# Tuning a minibinder against a CHY-type domain

The target is a CHY-type domain-containing protein, modelled with this sequence: MPKVYGATVDKETRCIHYHTPYDIIAIKFKCCEKYYPCFKCHNESEKHRPKRWHSDEFQVNAIMCGVCGHEMSIETYMMSEACPECDAHFNNRCKFHYHHYFEI

The starting design is a 77-residue minibinder: GSEKYKGKSAEEKVEIMYNAAKNNDERLFEIVLNSIEDEDELFDVIDALYEKAGEKEEAILEKIFKLVMEIKRRRRQ

Co-folded model of the target and the binder:
Amino acid sequence: MPKVYGATVDKETRCIHYHTPYDIIAIKFKCCEKYYPCFKCHNESEKHRPKRWHSDEFQVNAIMCGVCGHEMSIETYMMSEACPECDAHFNNRCKFHYHHYFEI
Amino acid sequence: GSEKYKGKSAEEKVEIMYNAAKNNDERLFEIVLNSIEDEDELFDVIDALYEKAGEKEEAILEKIFKLVMEIKRRRRQ
């Protein structure tokens, strides 16, 4: 399982900002290629401005399930309610933060 | 149309759009959103809308999300 940076609070990539049972993903940031649980963790840890994944880049494996470590494409993640490998359910409220990570 | 909103601050646009969403005034919401030509301002306004709605009511947050996504879809066409 890749290293996840930021203020994580458990082994399933929940963080101090978002830690419901469903907050189980980490996002690889384009600007530094590090996995963080959320944009707040990234922006608190890094000095550079975050860069969003362009719509032509949604095939990149930039999402990790914190339950099983499965890495998936941005496109697969946005179309999924649960991890395609382990079936752990995602937080459906993450869509309100997509614009922090992805150009949609 | 949208010309009367172009001179307003991002904060003013957020307030107008938030209240428009609460009042089911989808046309006003769209007019103000479409008045925003600068991509950095558009990002800031959308982010502020989601944050503001998230503080108040879940249903308003969902409504704003759906409106933003639908309007942006139409812009691509």

The site centres on a helical stretch near the target's C-terminus, where the rings of Phe96, His99 and His100 lie alongside positively charged Arg93 and Lys95. The binder's helix 4 faces the histidines, while its helix 5 runs from Arg93 past Phe96 to the target's last residue, Ile104. Nothing here is measured: every structure and outcome is computed.

## Trial 1: phenylalanine 43 to isoleucine

When binder phenylalanine 43 becomes isoleucine, the predicted complex is much tighter than the starting one. Both side chains reach from helix 4 to target His99 and His100, but isoleucine also meets target Arg52. Nearby, binder Asp47 settles against both histidines, and binder Glu39 gains a salt bridge to Arg52. The smaller hydrophobic group may let the helix seat more closely. This variant becomes the current lead.

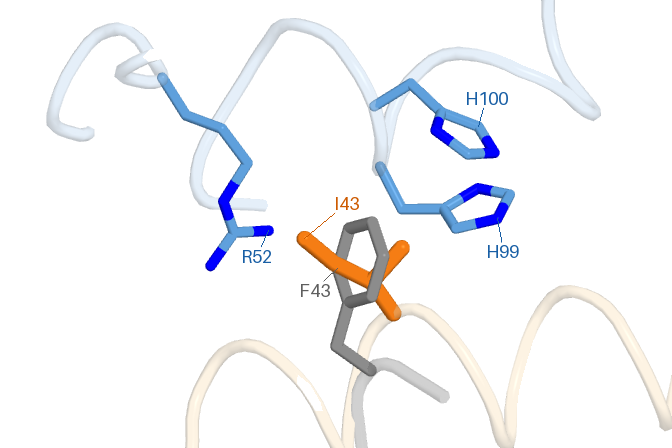
Phenylalanine 43 to isoleucine, with the old side chain in gray, the new one in orange, and target Arg52, His99 and His100 in blue. The close-ups each come from a single predicted structure, whose polar contacts are dashed; the description keeps to bonds found in a majority of the models.

## Trial 2: leucine 61 to glutamine

Changing leucine 61 to glutamine is predicted to leave the binder about as potent as the current lead. This helix 5 position keeps its contact with target Phe96 and adds a hydrogen bond to target Arg93, while binder Asp47 loses its packing against target His99. Gain and loss may cancel, and the edit is not kept.

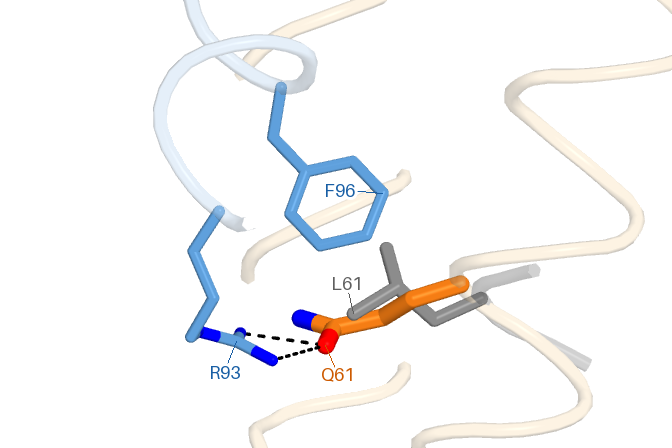
Leucine 61 to glutamine, beside target Arg93 and Phe96.

## Trial 3: isoleucine 43 to glutamine

If isoleucine 43 changes to glutamine, the complex is expected to form far less readily. Isoleucine rests against target Arg52, His99 and His100, whereas the glutamine variant cannot be placed reliably on the target. Its contacts are therefore unknown, though the result suggests that this spot prefers a nonpolar side chain. Isoleucine stays.

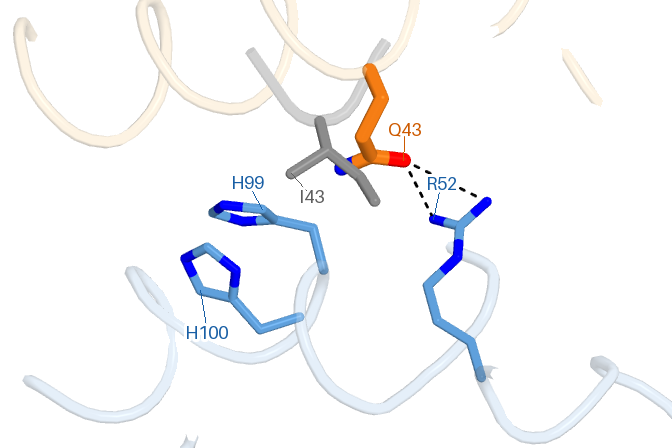
Isoleucine 43 to glutamine, with target Arg52, His99 and His100.

## Trial 4: methionine 69 to glutamine

Editing methionine 69 to glutamine on helix 5 is expected to lower affinity. Methionine lies against target Tyr98 and Ile104; glutamine only grazes Ile104, and binder Asp47 loses its packing against target His99. A polar amide is probably a poor match for this hydrophobic patch, and the current lead stands.

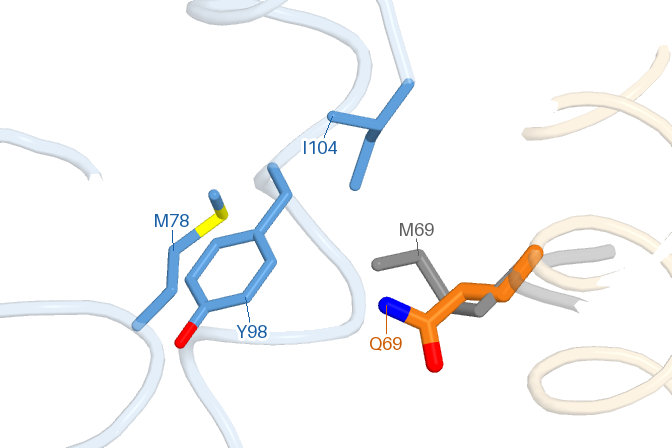
Methionine 69 to glutamine, near target Met78, Tyr98 and Ile104.

## Trial 5: glutamate 39 to threonine

Computationally, the binder with glutamate 39 changed to threonine binds comparably to the current lead. On helix 4, glutamate forms a salt bridge with target Arg52 but also sits near the negative target Glu103. Threonine hardly reaches Arg52, and binder Ile43 loses contact with that arginine. Removing an attraction and a repulsion together may even out. Glutamate is retained.

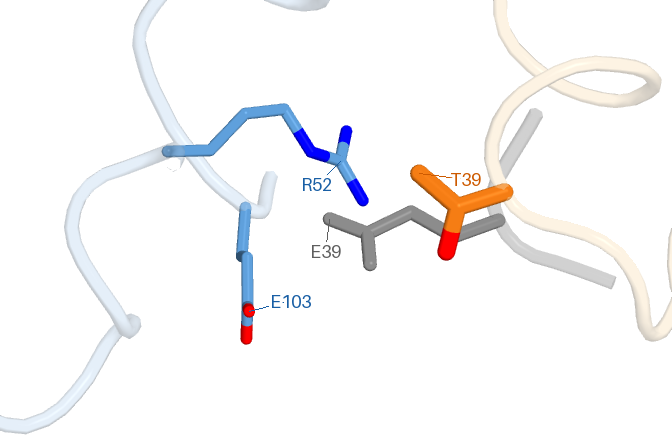
Glutamate 39 to threonine, with target Arg52 and Glu103.

## Trial 6: phenylalanine 65 to tyrosine

After phenylalanine 65 changes to tyrosine, the modelled interface is less stable. From helix 5, phenylalanine touches target Lys95, Phe96 and Tyr98, while tyrosine keeps only the first two. The added hydroxyl may be hard to accommodate without shifting the ring. The edit is dropped.

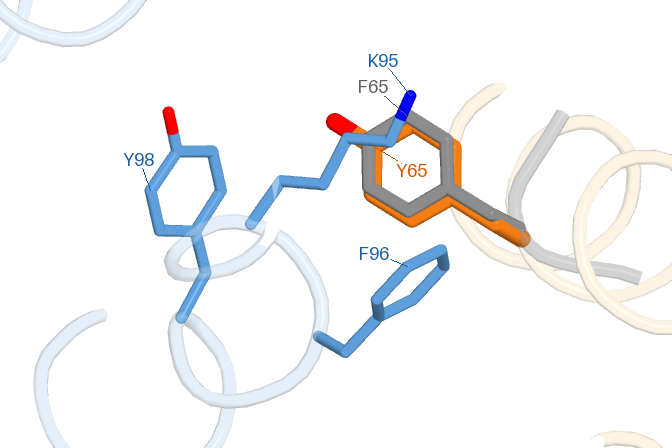
Phenylalanine 65 to tyrosine, among target Lys95, Phe96 and Tyr98.

## Trial 7: isoleucine 46 to tyrosine

When isoleucine 46 on helix 4 becomes tyrosine, the predicted complex is much weaker. Either residue contacts target His99, but packing is lost elsewhere: binder Asp47 against target His99, binder Phe65 against target Tyr98, and binder Met69 against target Ile104. Losses on both helices suggest that the large ring props the surfaces apart. Isoleucine remains.

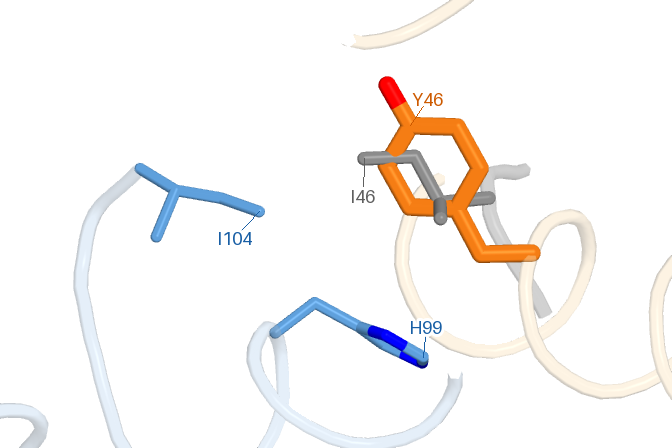
Isoleucine 46 to tyrosine, beside target His99 and Ile104.

## Trial 8: glutamate 51 to aspartate

Changing glutamate 51 to aspartate leaves predicted binding potency about equal to that of the current lead. Neither side chain makes a lasting contact with the target from this helix 4 position, so shortening it while keeping the charge probably matters little. The edit is not carried forward.

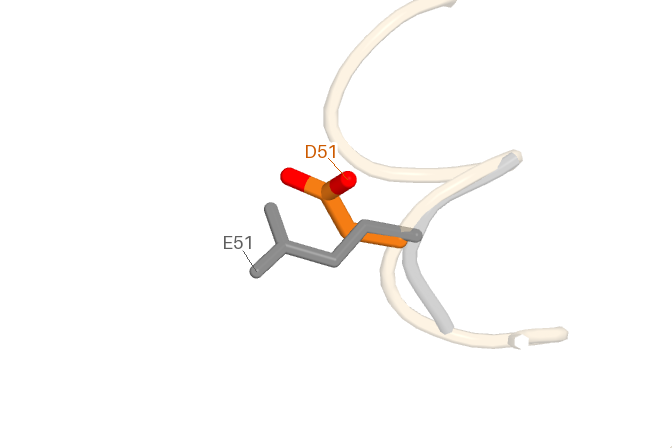
Glutamate 51 to aspartate, with no target residue close enough to draw.

## Trial 9: methionine 69 to valine

If methionine 69 changes to valine, the complex is predicted to form about as readily. Valine gives up target Tyr98 and only brushes target Ile104, much as glutamine does. Since only glutamine carries a predicted cost, staying nonpolar seems to matter more here than reach. The current lead keeps methionine.

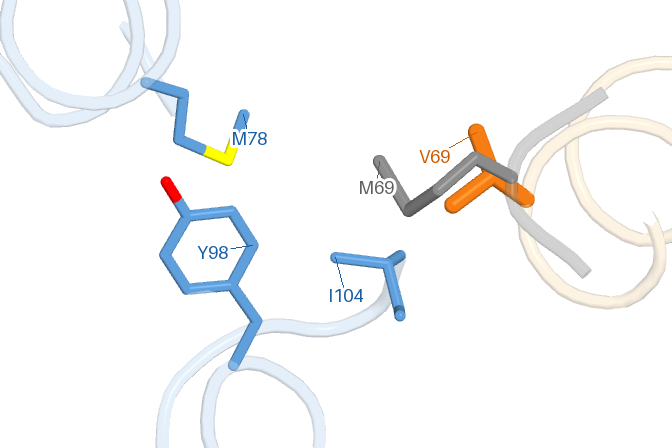
Methionine 69 to valine, near target Met78, Tyr98 and Ile104.

## Trial 10: valine 68 to isoleucine

Editing valine 68 to isoleucine is expected to raise affinity. Both residues make only glancing contact with target Ile104, so the contacts do not explain the gain. Isoleucine generally suits a helix better than valine and might steady helix 5. The edit joins Ile43 in the current lead.

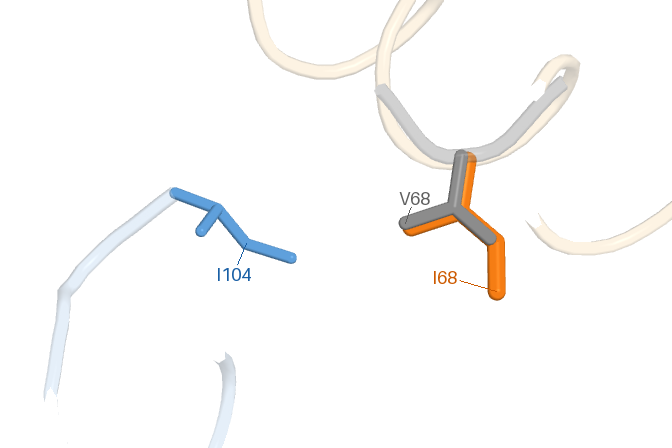
Valine 68 to isoleucine, beside target Ile104.

## Trial 11: leucine 42 to tyrosine

Computationally, the binder with leucine 42 changed to tyrosine binds more favorably than the current lead. Leucine, on helix 4, has no consistent contact with the target. Tyrosine lies against target Ile104 and forms a hydrogen bond to its backbone, so a ring tipped with a hydroxyl seems well suited to holding the chain's end. Tyr42 is carried forward.

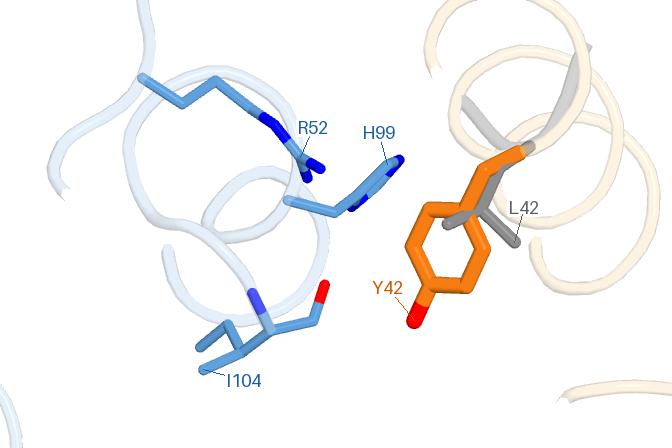
Leucine 42 to tyrosine, with target Arg52, His99 and Ile104.

## Trial 12: tyrosine 42 to glutamate

With tyrosine 42 changed to glutamate, the interface is predicted to be less stable. The position trades both interactions with target Ile104 for a salt bridge to target Arg52. Binder Ile43 also meets Arg52, and binder Arg76 picks up a hydrogen bond to the Ile104 backbone. These additions apparently fail to replace what tyrosine provides, and tyrosine stays.

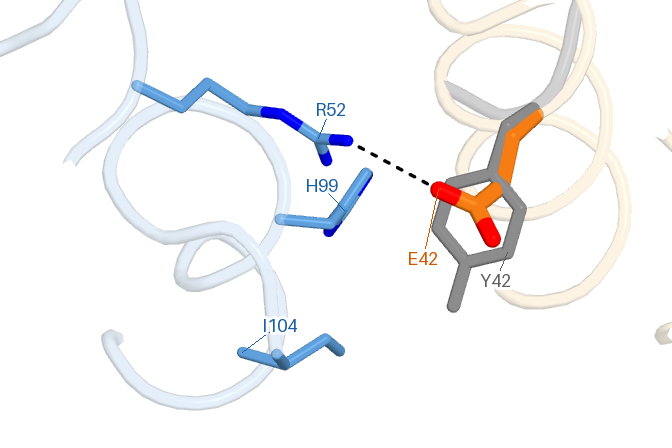
Tyrosine 42 to glutamate, with target Arg52, His99 and Ile104.

## Trial 13: isoleucine 43 to serine

When isoleucine 43 becomes serine, the modelled complex is weaker. Isoleucine sits against target His99 and His100, which serine scarcely reaches. Packing also disappears between binder Glu39 and target Arg52, and between binder Asp47 and His100. Taken with phenylalanine and glutamine, this points to a preference for a medium-sized hydrophobic group. The current lead is unchanged.

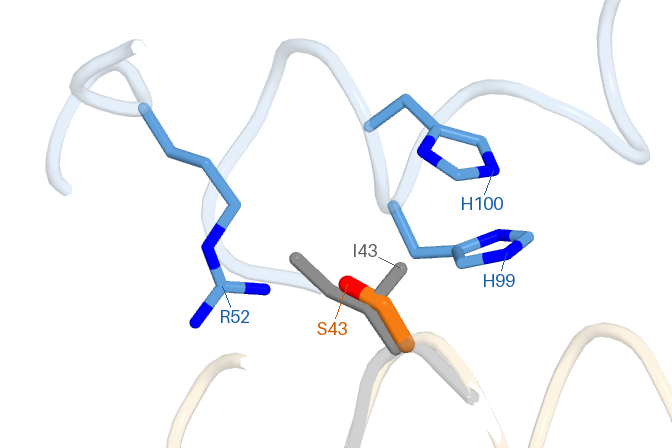
Isoleucine 43 to serine, near target Arg52, His99 and His100.

## Trial 14: glutamate 39 to arginine

Changing glutamate 39 to arginine is predicted to leave the binder about equally potent. Arginine still touches target Arg52 but loses the salt bridge, along with the repulsion from target Glu103. It gains a hydrogen bond to the backbone of target Pro50 while approaching the positive target Arg49. These trades plausibly balance, and glutamate remains.

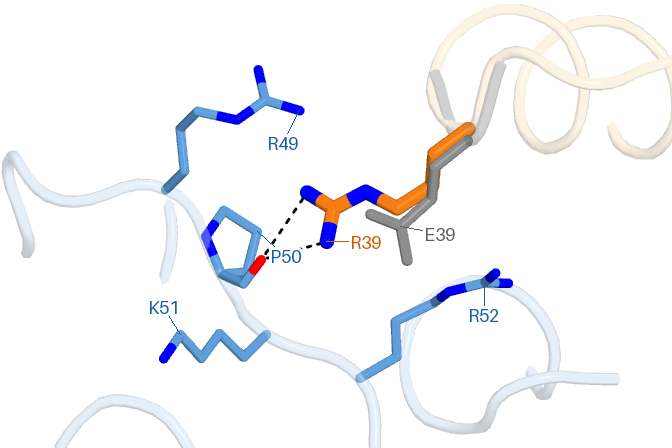
Glutamate 39 to arginine, beside target Arg49, Pro50, Lys51 and Arg52.

## Trial 15: phenylalanine 65 to aspartate

If phenylalanine 65 changes to aspartate, the complex is expected to form far less readily. Aspartate makes a salt bridge with target Lys95 and still touches target Phe96, but loses the ring's packing against Lys95 and target Tyr98. A charge pair is probably poor compensation for that broad nonpolar surface. Phenylalanine is kept.

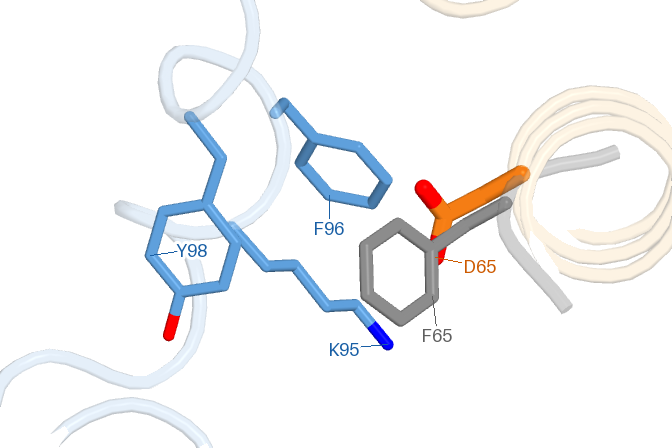
Phenylalanine 65 to aspartate, among target Lys95, Phe96 and Tyr98.

## Trial 16: lysine 72 to methionine

Editing lysine 72 to methionine on helix 5 is expected to leave affinity intact. Both side chains lean on target Ile104, suggesting that lysine's hydrocarbon stem supplies the contact and its charge adds little. The edit is not adopted.

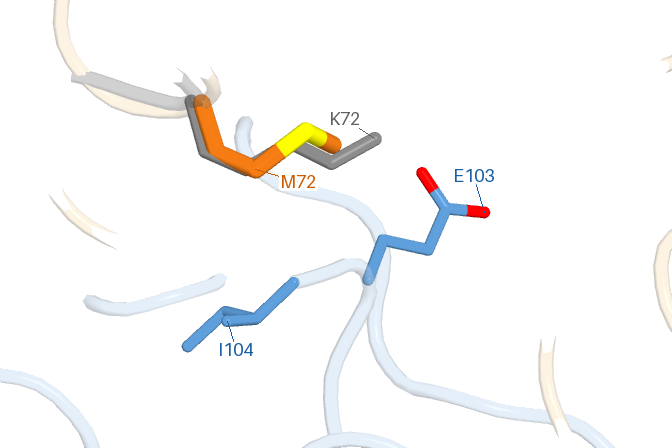
Lysine 72 to methionine, near target Glu103 and Ile104.

## The final design

The best design overall comes from trial 11 and is predicted to bind far better than the start. It combines phenylalanine 43 to isoleucine, valine 68 to isoleucine and leucine 42 to tyrosine.

Its sequence is: GSEKYKGKSAEEKVEIMYNAAKNNDERLFEIVLNSIEDEDEYIDVIDALYEKAGEKEEAILEKIFKLIMEIKRRRRQ

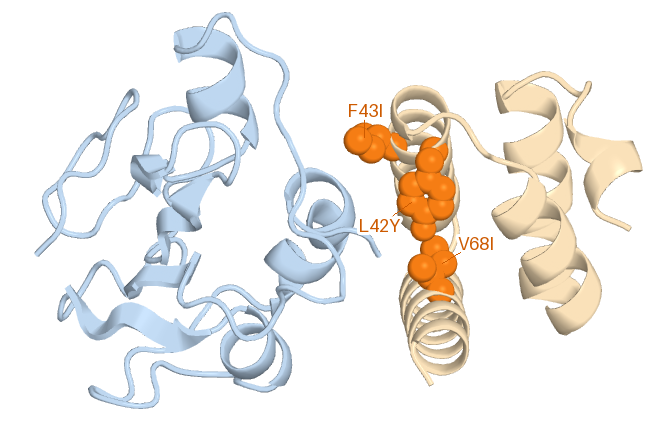
The whole final complex, with the target in pale blue, the binder in pale orange and side chains that differ from the start as orange spheres.

## What this target wants from a binder

The predictions favor hydrophobic side chains sized to fit the target's rings. On binder helix 4, that means isoleucine at 43 against target His99 and His100, isoleucine at 46 against His99, and tyrosine at 42 to hold target Ile104. On helix 5, they favor phenylalanine at 65 across target Lys95, Phe96 and Tyr98, isoleucine at 68, and a nonpolar residue at 69.

Around these, binder Tyr50 contacts target Phe96 and His99, binder Asp47 hydrogen-bonds to both histidines, and binder Glu58 and Glu62 pair with target Arg93 and Lys95, though no trial tests their importance. Binder positions 39, 51, 61 and 72 tolerate the substitutions tried.

The predictions argue against bulky rings at binder positions 43 and 46, polar replacements at 43, 65 and 69, and trading the ring at 42 or 65 for a salt bridge.